# Fitting a minibinder to a fungal GrpE homolog

A phenylalanine ring sits near one end of a mostly helical site on the GrpE protein homolog from Tremellomycetes. Beyond it stretch nonpolar side chains and threonines, bordered by charges. A 64-residue minibinder lays two helices along this surface. Every structure and every verdict on binding here is computed, not measured.

The target sequence, possibly one domain of the protein: MFASRLLRAISRPTSSIRSTPTSNSTSSVLLGSRRWNSSDAAKQAEEEKINKAADKVDSAAEEVTKKVAELETQVKELKSALTYGKADFINLQKRTDQEKITAREYAIQKFAQDLLPTVDILSTALKYVPQPIPSENTALTALFSGVQMTRSELLKTLSRHGVVEFDPTGEKFDPNVHEAMFQAPIPGKEAGTVFETQKSGFMLKGRTLRPAQVGVVQDTS

The starting binder: DKEQIRKVYEALVEFDERLAKIAKDRDDDDDDDDDDDDDDDPRRFLRRLLRVMKDNKEIAAKAL

Structure prediction before any mutation:
């Protein structure tokens, strides 16, 4: 289980709000009972009413400011959660797509490996029929043709999936793609050359699926 | 000669046995549905091969 990738933080919309609490130091003015008009109870009642209204406005403004801060925090949290959710979804989708590709490729490779012995069987069956076939033997001719078409169809299907047969007879031995099953001295042939292929090799998209099993010309020095 | 036909017939029987085993192994795997209905479907391909090989085996059996 892979840890999630950190998504690059993206632009915050304007965090315009550091409402400095407009910390007006109101302390200085409140005591301005220097307002003239000092007739008694009516003046005190009016002053108290003004002070109460100011406290009420301050309290309401503080409550609105607190609500705005709470909402801004909620919006920030929701935006972060949405961003995380989008990133997780995209990463999961990418991972799922990759896993599908890998599983399909592995299934094709295994299927091709399982079919290689069946190609060998068809090749052996064709070898049982020496050429030329007498024209009077229509059963053998039909059988050879049917088996040959079946082998060709099988190889064609494998080729569509990137699996290609190769027969290195006459080529130089290459231990990366050939398996030497035996050696024999062959006059007139260069040592280290493949003179016989017992089983064809197969490549899958440039890599060896099965090495060719070959006989190599022995050095007689 | 009938010897050659018999050898081919025995090879075709072995081919059928291997192909049936491969097809059985894939039936046990209920793989995801492949929405493509083409020749790349392994199950359809295997069934087609088995059908063609039946015809070849019949030709060999008649000649024997």
């Amino acid at each position: 289980m892979f840890a999630s990738r950190l998504l690059r933080a993206i632009s915050r919309p304007t965090s315009s709000i550091r409402s400095t609490p407009t910390s007006n130091s109101t302390s200085s003015v409140l005591l301005g009972s220097r307002r003239w008009n000092s007739s008694d109870a009516a003046k005190q009642a009016e002053e108290e009413k003004i002070n109460k209204a100011a406290d009420k406005v301050d309290s309401a403004a503080e409550e609105v400011t607190k609500k705005v801060a709470e909402l801004e925090t909620q919006v920030k949290e929701l935006k972060s959660a949405l961003t995380y959710g989008k990133a997780d979804f995209i990463n999961l989708q990418k991972r799922t797509d990759q896993e599908k590709i890998t599983a399909r490729e592995y299934a094709i490779q295994k299927f091709a490996q399982d079919l290689l012995p069946t190609v060998d069987i068809l090749s052996t069956a064709l070898k049982y029929v020496p050429q030329p076939i007498p024209s009077e033997n229509t059963a053998l001719t039909a059988l050879f043709s049917g088996v040959q078409m079946t082998r060709s169809e099988l190889l064609k299907t494998l080729s569509r999936h990137g699996v290609v047969e190769f027969d290195p007879t006459g080529e130089k031995f290459d231990p990366n793609v050939h398996e030497a099953m035996f050696q024999a001295p062959i006059p007139g042939k260069e040592a280290g050359t493949v003179f016989e292929t017992q089983k064809s090799g197969f490549m899958l998209k440039g890599r060896t699926l099965r090495p060719a099993q070959v006989g190599v010309v022995q050095d007689t020095s | 000669d009938k010897e050659q036909i018999r050898k081919v017939y025995e090879a075709l029987v072995e081919f059928d046995e291997r192909l049936a085993k491969i097809a059985k192994d894939r039936d046990d795997d209920d793989d995801d549905d492949d929405d493509d209905d083409d020749d790349d479907d392994p199950r359809r391909f295997l069934r087609r091969l088995l059908r063609v090989m039946k015809d070849n085996k019949e030709i060999a059996a008649k000649a024997l």

Residues numbered above 100 belong to the target, the rest to the binder. Each variant is built on the incumbent, the best design so far, and its substitutions are kept only if it takes that place.

## The middle of the interface

The binder's Phe45 rests against the target's Leu154 and Thr157, and Met53 against Thr150. With glutamine in place of Phe45 and isoleucine in place of Met53, does predicted binding go up, go down or stay flat? Far down, with no reliable pose. A polar amide probably suits Leu154 poorly, though either substitution could be responsible.

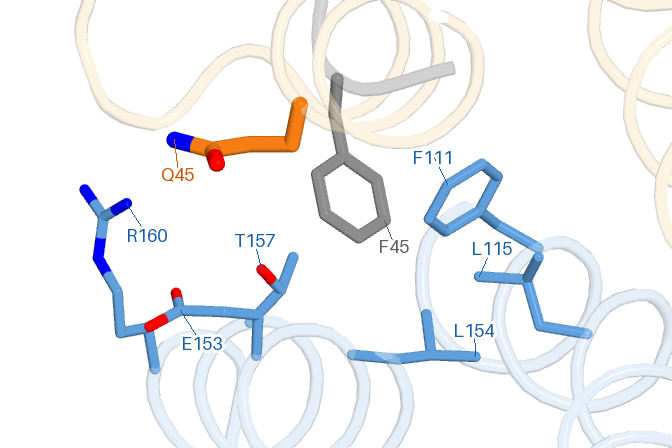
Glutamine in place of Phe45 near Leu154 and Thr157, with the old side chain gray, the new one orange and target residues blue. The close-ups each come from a single predicted structure, whose polar contacts are dashed; only those that persist from model to model count as bonds in the text.

Arg18 lies along Pro117, Thr118 and Ile121, while Leu49 grazes Thr150 and Leu154. True or false: tyrosine in place of Arg18, with serine in place of Leu49, leaves predicted binding about equal? False; it is much worse, and the binder's placement becomes uncertain. A rigid ring may fit badly where a flexible chain lay, and serine gives up nonpolar bulk.

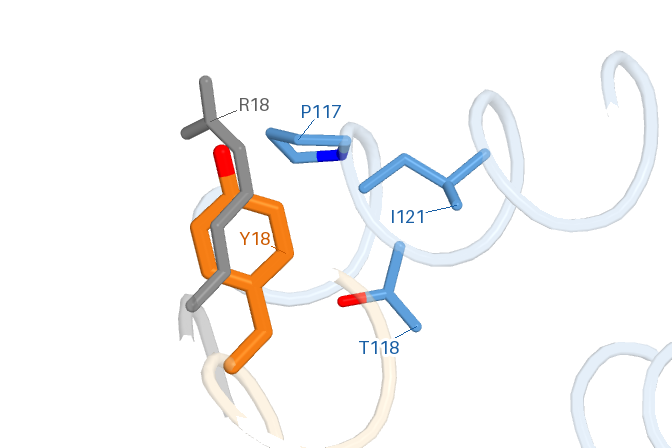
Tyrosine in place of Arg18, with the target's Pro117, Thr118 and Ile121.

## Toward Tyr128 and Leu143

Ala11 touches Ala125, and Ala63 just reaches Ala139. With leucine in place of Ala11 and methionine in place of Ala63, is the binder predicted to become less sticky? No, stickier, and this variant becomes the incumbent. Leu11 spans Ile121, Thr124, Ala125 and Tyr128, while Met63 meets Ala139 and Leu140. Both plausibly cover nonpolar surface that alanine leaves open.

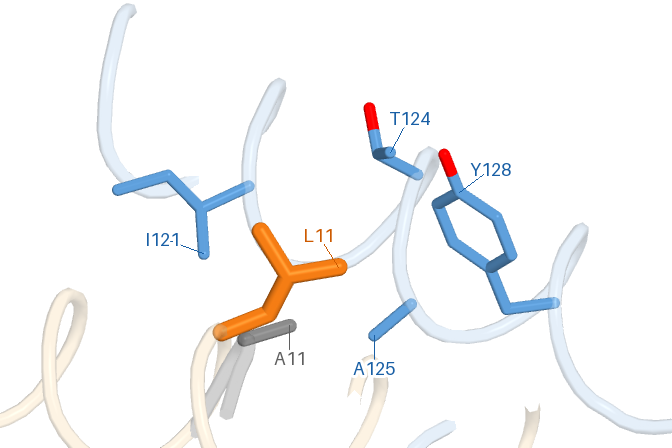
Leucine in place of Ala11, with the target's Ile121, Thr124, Ala125 and Tyr128.

Gln4 leans on Pro130, and Ala60 on Leu143. With tyrosine in place of each, is computed binding up, down or flat? Sharply down, and no dependable complex emerges. Alanine's contact implies a close approach to Leu143, so a ring at position 60 may not fit.

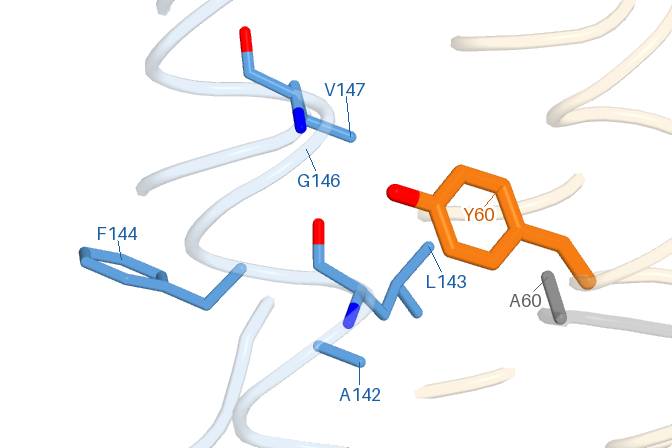
Tyrosine in place of Ala60, laid onto the earlier design's pose near Ala142, Leu143 and Gly146.

## Phe111 and the charged border

Ala20 has no steady target contact, and Arg26 touches Phe111. Is it true that lysine in place of Ala20, with valine in place of Arg26, gives about equal predicted binding? True, and the incumbent stays. Lys20 finds no partner and Val26 still touches Phe111, suggesting that this contact does not need a charge.

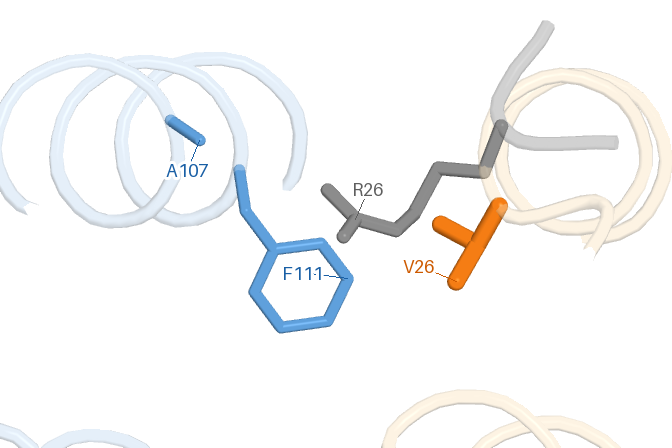
Valine in place of Arg26, with the target's Ala107 and Phe111.

Arg18 covers Pro117, Thr118 and Ile121, Arg48 forms a salt bridge with Glu153, and Met53 meets Thr150. Do histidine in place of Arg18, phenylalanine in place of Arg48 and valine in place of Met53 make the modelled binder less sticky? Yes, far less, with no trustworthy pose. Phenylalanine cannot form the salt bridge, and the other substitutions shorten contacting side chains; any of these could matter.

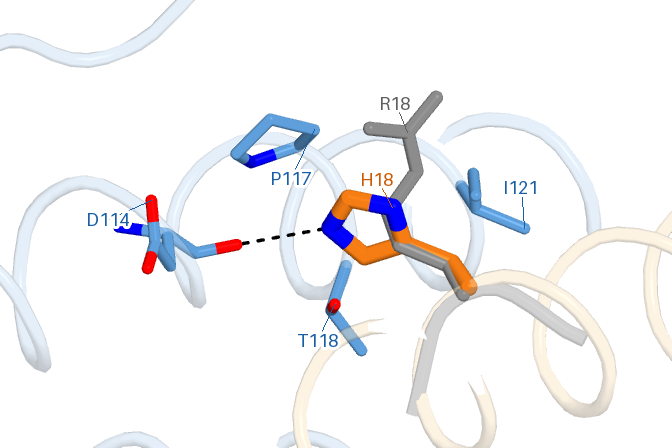
Histidine in place of Arg18, with the target's Asp114, Pro117, Thr118 and Ile121.

Leu19 brushes Leu115 and Thr118, and Pro42 sits against Phe111. Which way does predicted binding move with valine in place of Leu19 and glutamine in place of Pro42? Up, giving a new incumbent. Val19 only brushes Thr118, Gln42 keeps the Phe111 contact, and the binder's Asp38 gains a salt bridge with Arg104. Removing proline may let the second helix settle differently, but neither substitution is tested alone.

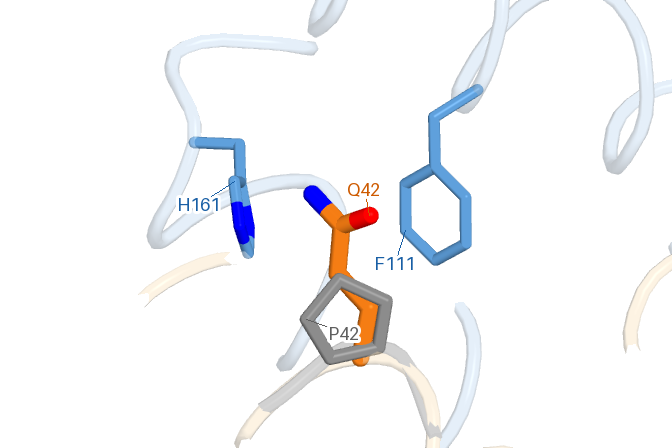
Glutamine in place of Pro42, with the target's Phe111 and His161.

Leu12 contacts Val147, and Arg48 pairs with Glu153. True or false: phenylalanine in place of Leu12, with glutamate in place of Arg48, leaves expected binding about level? False; it is worse. Phe12 adds Leu143, but Glu48 loses steady contact and Met53 leaves Thr150. Replacing attraction to Glu153 with a like charge is a plausible cost.

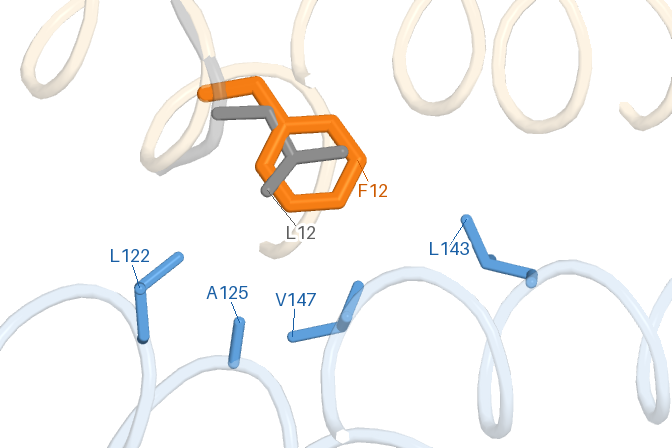
Phenylalanine in place of Leu12, with the target's Leu122, Ala125, Leu143 and Val147.

## Along Thr118 and Ile121

Glu14 touches Ile121, Phe15 lies on Thr118 and Leu122, and Leu46 meets Phe111. Is the binder predicted to be less sticky with phenylalanine in place of Glu14, tyrosine in place of Phe15 and alanine in place of Leu46? Yes, much less, and its position is unresolved. Tyrosine may bury an unpartnered hydroxyl, and alanine probably falls short of Phe111.

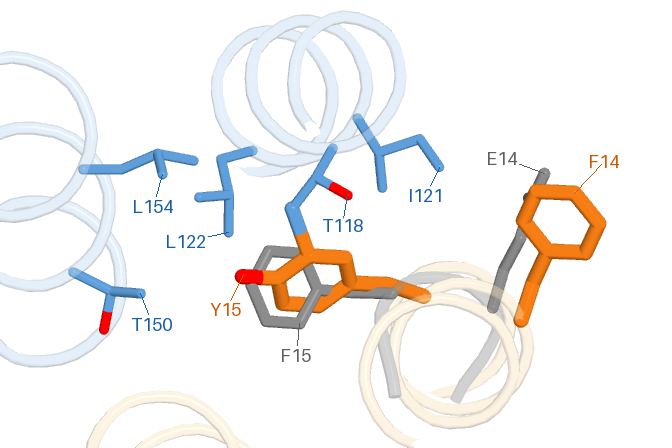
Tyrosine in place of Phe15 and phenylalanine in place of Glu14, near Thr118, Ile121 and Leu122.

Beyond Phe15 on Thr118 and Leu122, Ile22 contacts Asp114 and Leu115, and Asp38 pairs with Arg104. With histidine in place of Phe15, lysine in place of Ile22 and glutamate in place of Asp38, does modelled binding rise, fall or hold? It falls steeply, leaving no credible pose. Polar groups facing Leu122 and Leu115 are likely suspects.

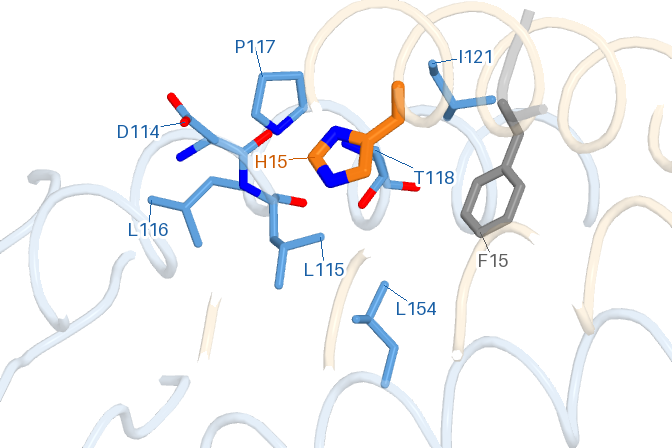
Histidine in place of Phe15, laid onto the earlier design's pose near Leu115, Thr118 and Ile121.

Leu11 spans Ile121, Thr124, Ala125 and Tyr128, Asp38 pairs with Arg104, and Leu46 touches Phe111. Is predicted binding about equal with valine in place of Leu11, tyrosine in place of Asp38 and methionine in place of Leu46? No, it is far worse. Val11 misses Thr124, Tyr38 trades the salt bridge for Ile108 and His161, and Met46 adds Leu115. The losses apparently outweigh the additions.

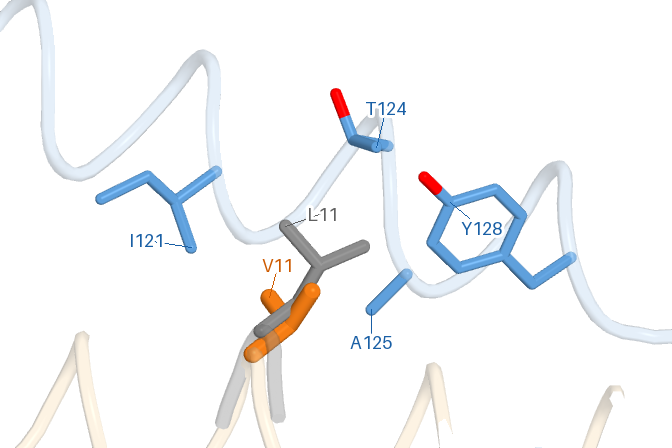
Valine in place of Leu11, with the target's Ile121, Thr124, Ala125 and Tyr128.

Leu12 meets Val147, Phe15 covers Thr118 and Leu122, and Phe45 covers Leu154 and Thr157. Do phenylalanine in place of Leu12, arginine in place of Phe15 and alanine in place of Phe45 reduce predicted stickiness? Yes, greatly, and no convincing pose remains. Burying a charge while removing a large nonpolar side chain is probably costly.

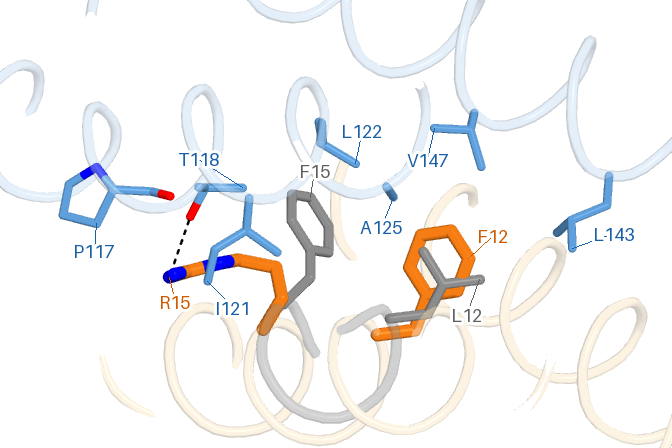
Arginine in place of Phe15 and phenylalanine in place of Leu12, near Thr118, Leu122 and Val147.

## From Pro130 across to His161

Asp1 skims Pro130, Gln4 rests on it, and Phe45 contacts Leu154 and Thr157. With serine in place of Asp1, tyrosine in place of Gln4 and leucine in place of Phe45, is computed binding up, down or flat? Up, and this variant takes over as incumbent. Ser1 makes no steady contact, Tyr4 adds Leu140, and Leu45 adds Phe111. The binder's Asp38, Asp41 and Gln42 also engage His161. Credit cannot be divided, but tolerance of Tyr4 points to Tyr60 as the likelier problem in the earlier double-tyrosine variant.

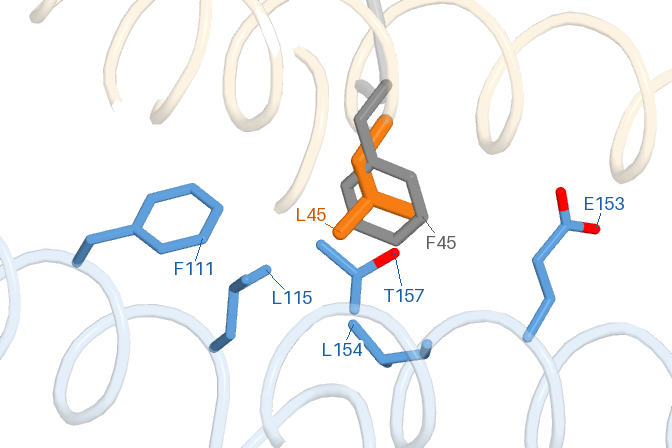
Leucine in place of Phe45, with the target's Phe111, Leu154 and Thr157.

Phe15 sits on Thr118 and Leu122, and Met63 on Ala139 and Leu140. True or false: methionine in place of Phe15, with tryptophan in place of Met63, is predicted to bind about equally? False; it is much worse. Met15 adds Ile121, but Trp63 misses Leu140, Leu11 leaves Tyr128 and Ile22 leaves Leu115. The altered shapes may disturb how both helices sit.

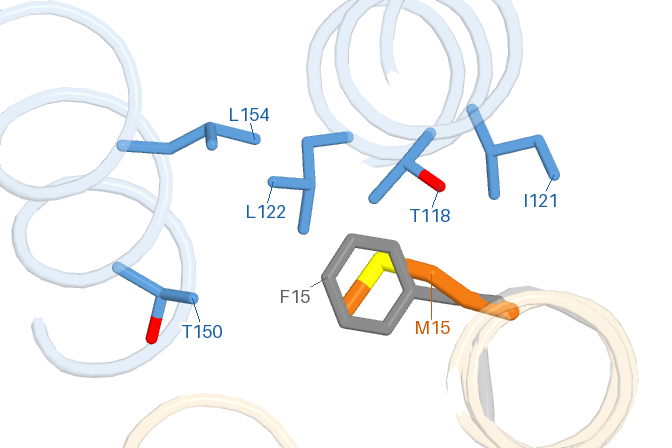
Methionine in place of Phe15, with the target's Thr118, Ile121 and Leu122.

Tyr4 contacts Pro130 and Leu140, and Leu11 covers Ile121, Thr124, Ala125 and Tyr128. With tryptophan in place of Tyr4 and valine in place of Leu11, is the modelled binder less sticky? Yes, by a wide margin. Trp4 adds Val129, but Val11 again misses Thr124, and Asn56 loses its hydrogen bond to Thr150. Valine may be too short here, although it is never tested alone.

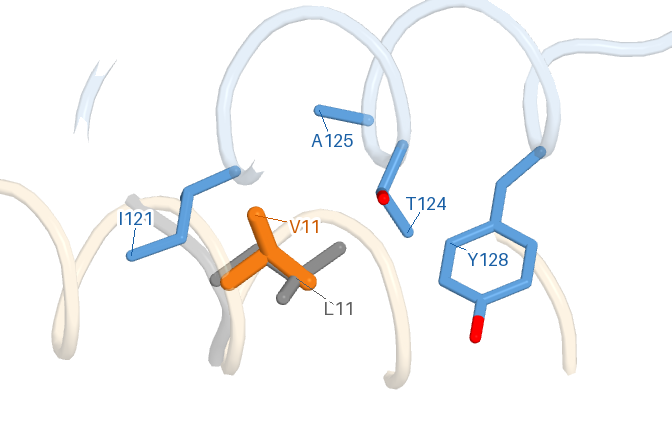
Valine in place of Leu11, beside the target's Ile121, Thr124, Ala125 and Tyr128.

Asp41 forms a salt bridge with Arg160 and a hydrogen bond with His161, while Leu46 touches Phe111. Where does predicted binding go with glutamate in place of Asp41 and arginine in place of Leu46? Down. Glu41 keeps the bridge but loses the hydrogen bond, and Arg46 has no steady contact. Aspartate's length and leucine's nonpolar surface seem better matched to this corner.

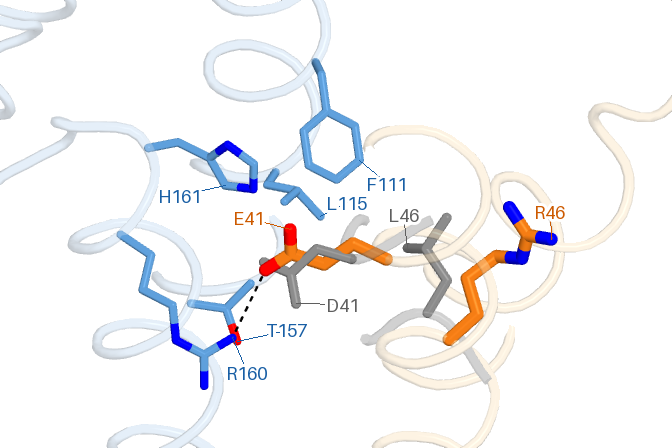
Glutamate in place of Asp41 and arginine in place of Leu46, near Phe111, Arg160 and His161.

Arg18 now touches Pro117 and Thr118, and Ala60 meets Leu143. Is it true that lysine in place of Arg18, with leucine in place of Ala60, leaves expected binding about unchanged? No, it is worse. Lys18 adds Ile121 and Leu60 keeps Leu143, but Asn56 loses Val147 and its hydrogen bond to the Gly146 backbone. Extra bulk at position 60 may prop the helix away.

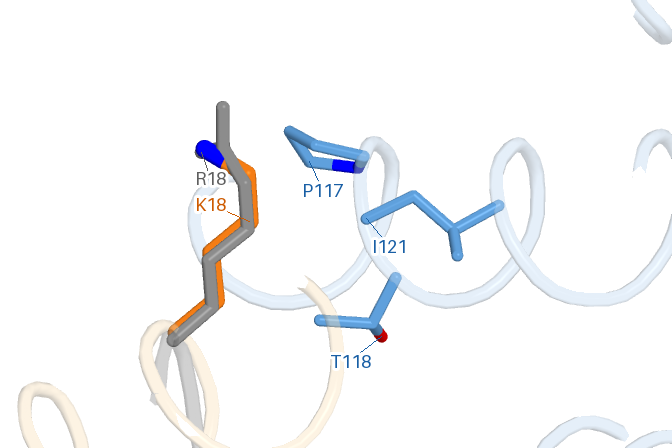
Lysine in place of Arg18, with the target's Pro117, Thr118 and Ile121.

Leu11 lies across Ile121, Thr124, Ala125 and Tyr128, and Met53 against Thr150. Do phenylalanine in place of Leu11 and glutamate in place of Met53 lower predicted stickiness? Yes. Phe11 keeps leucine's partners while Glu53 loses Thr150, so the new charge is the likelier cause.

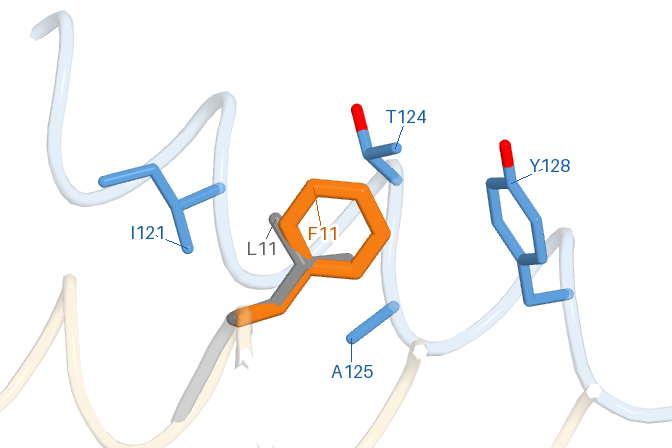
Phenylalanine in place of Leu11, with the target's Ile121, Thr124, Ala125 and Tyr128.

## The whole interface

The best design carries the substitutions Ser1, Tyr4, Leu11, Val19, Gln42, Leu45 and Met63. It has a confidently modelled interface and is predicted to bind far better than the starting binder.

Its sequence: SKEYIRKVYELLVEFDERVAKIAKDRDDDDDDDDDDDDDDDQRRLLRRLLRVMKDNKEIAAKML

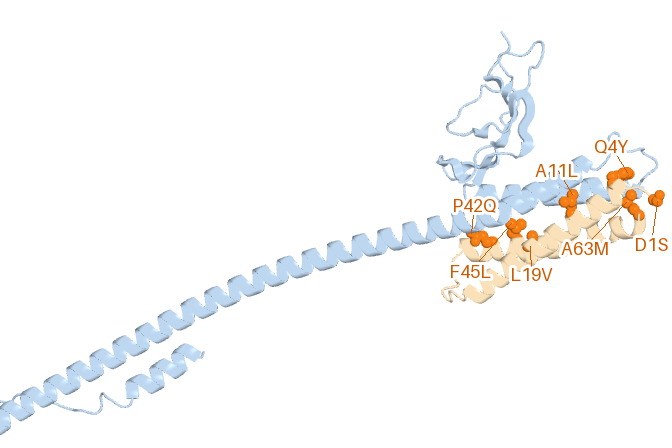
The final complex, with the target pale blue, the binder pale orange and side chains that differ from the start as orange spheres.

The predictions favor well-fitted nonpolar side chains along this target, though grouped substitutions leave individual credit uncertain. On the first helix, that means Tyr4 against Pro130 and Leu140, Leu11 between Ile121 and Tyr128, and Phe15 over Thr118 and Leu122, with long, flexible Arg18 beside Pro117. On the second, it means leucines at positions 45 and 46 against Phe111, Met53 on Thr150, a small alanine at position 60 against Leu143, and Met63 reaching Leu140.

They also favor polar groups with matched partners: Asp41 with Arg160 and His161, Arg48 with Glu153, and Asn56 with Gly146 and Thr150. They argue against replacing Phe15, shortening Leu11, enlarging Ala60, removing the positive charge at position 48, or putting polar or charged side chains at positions 45, 46 and 53.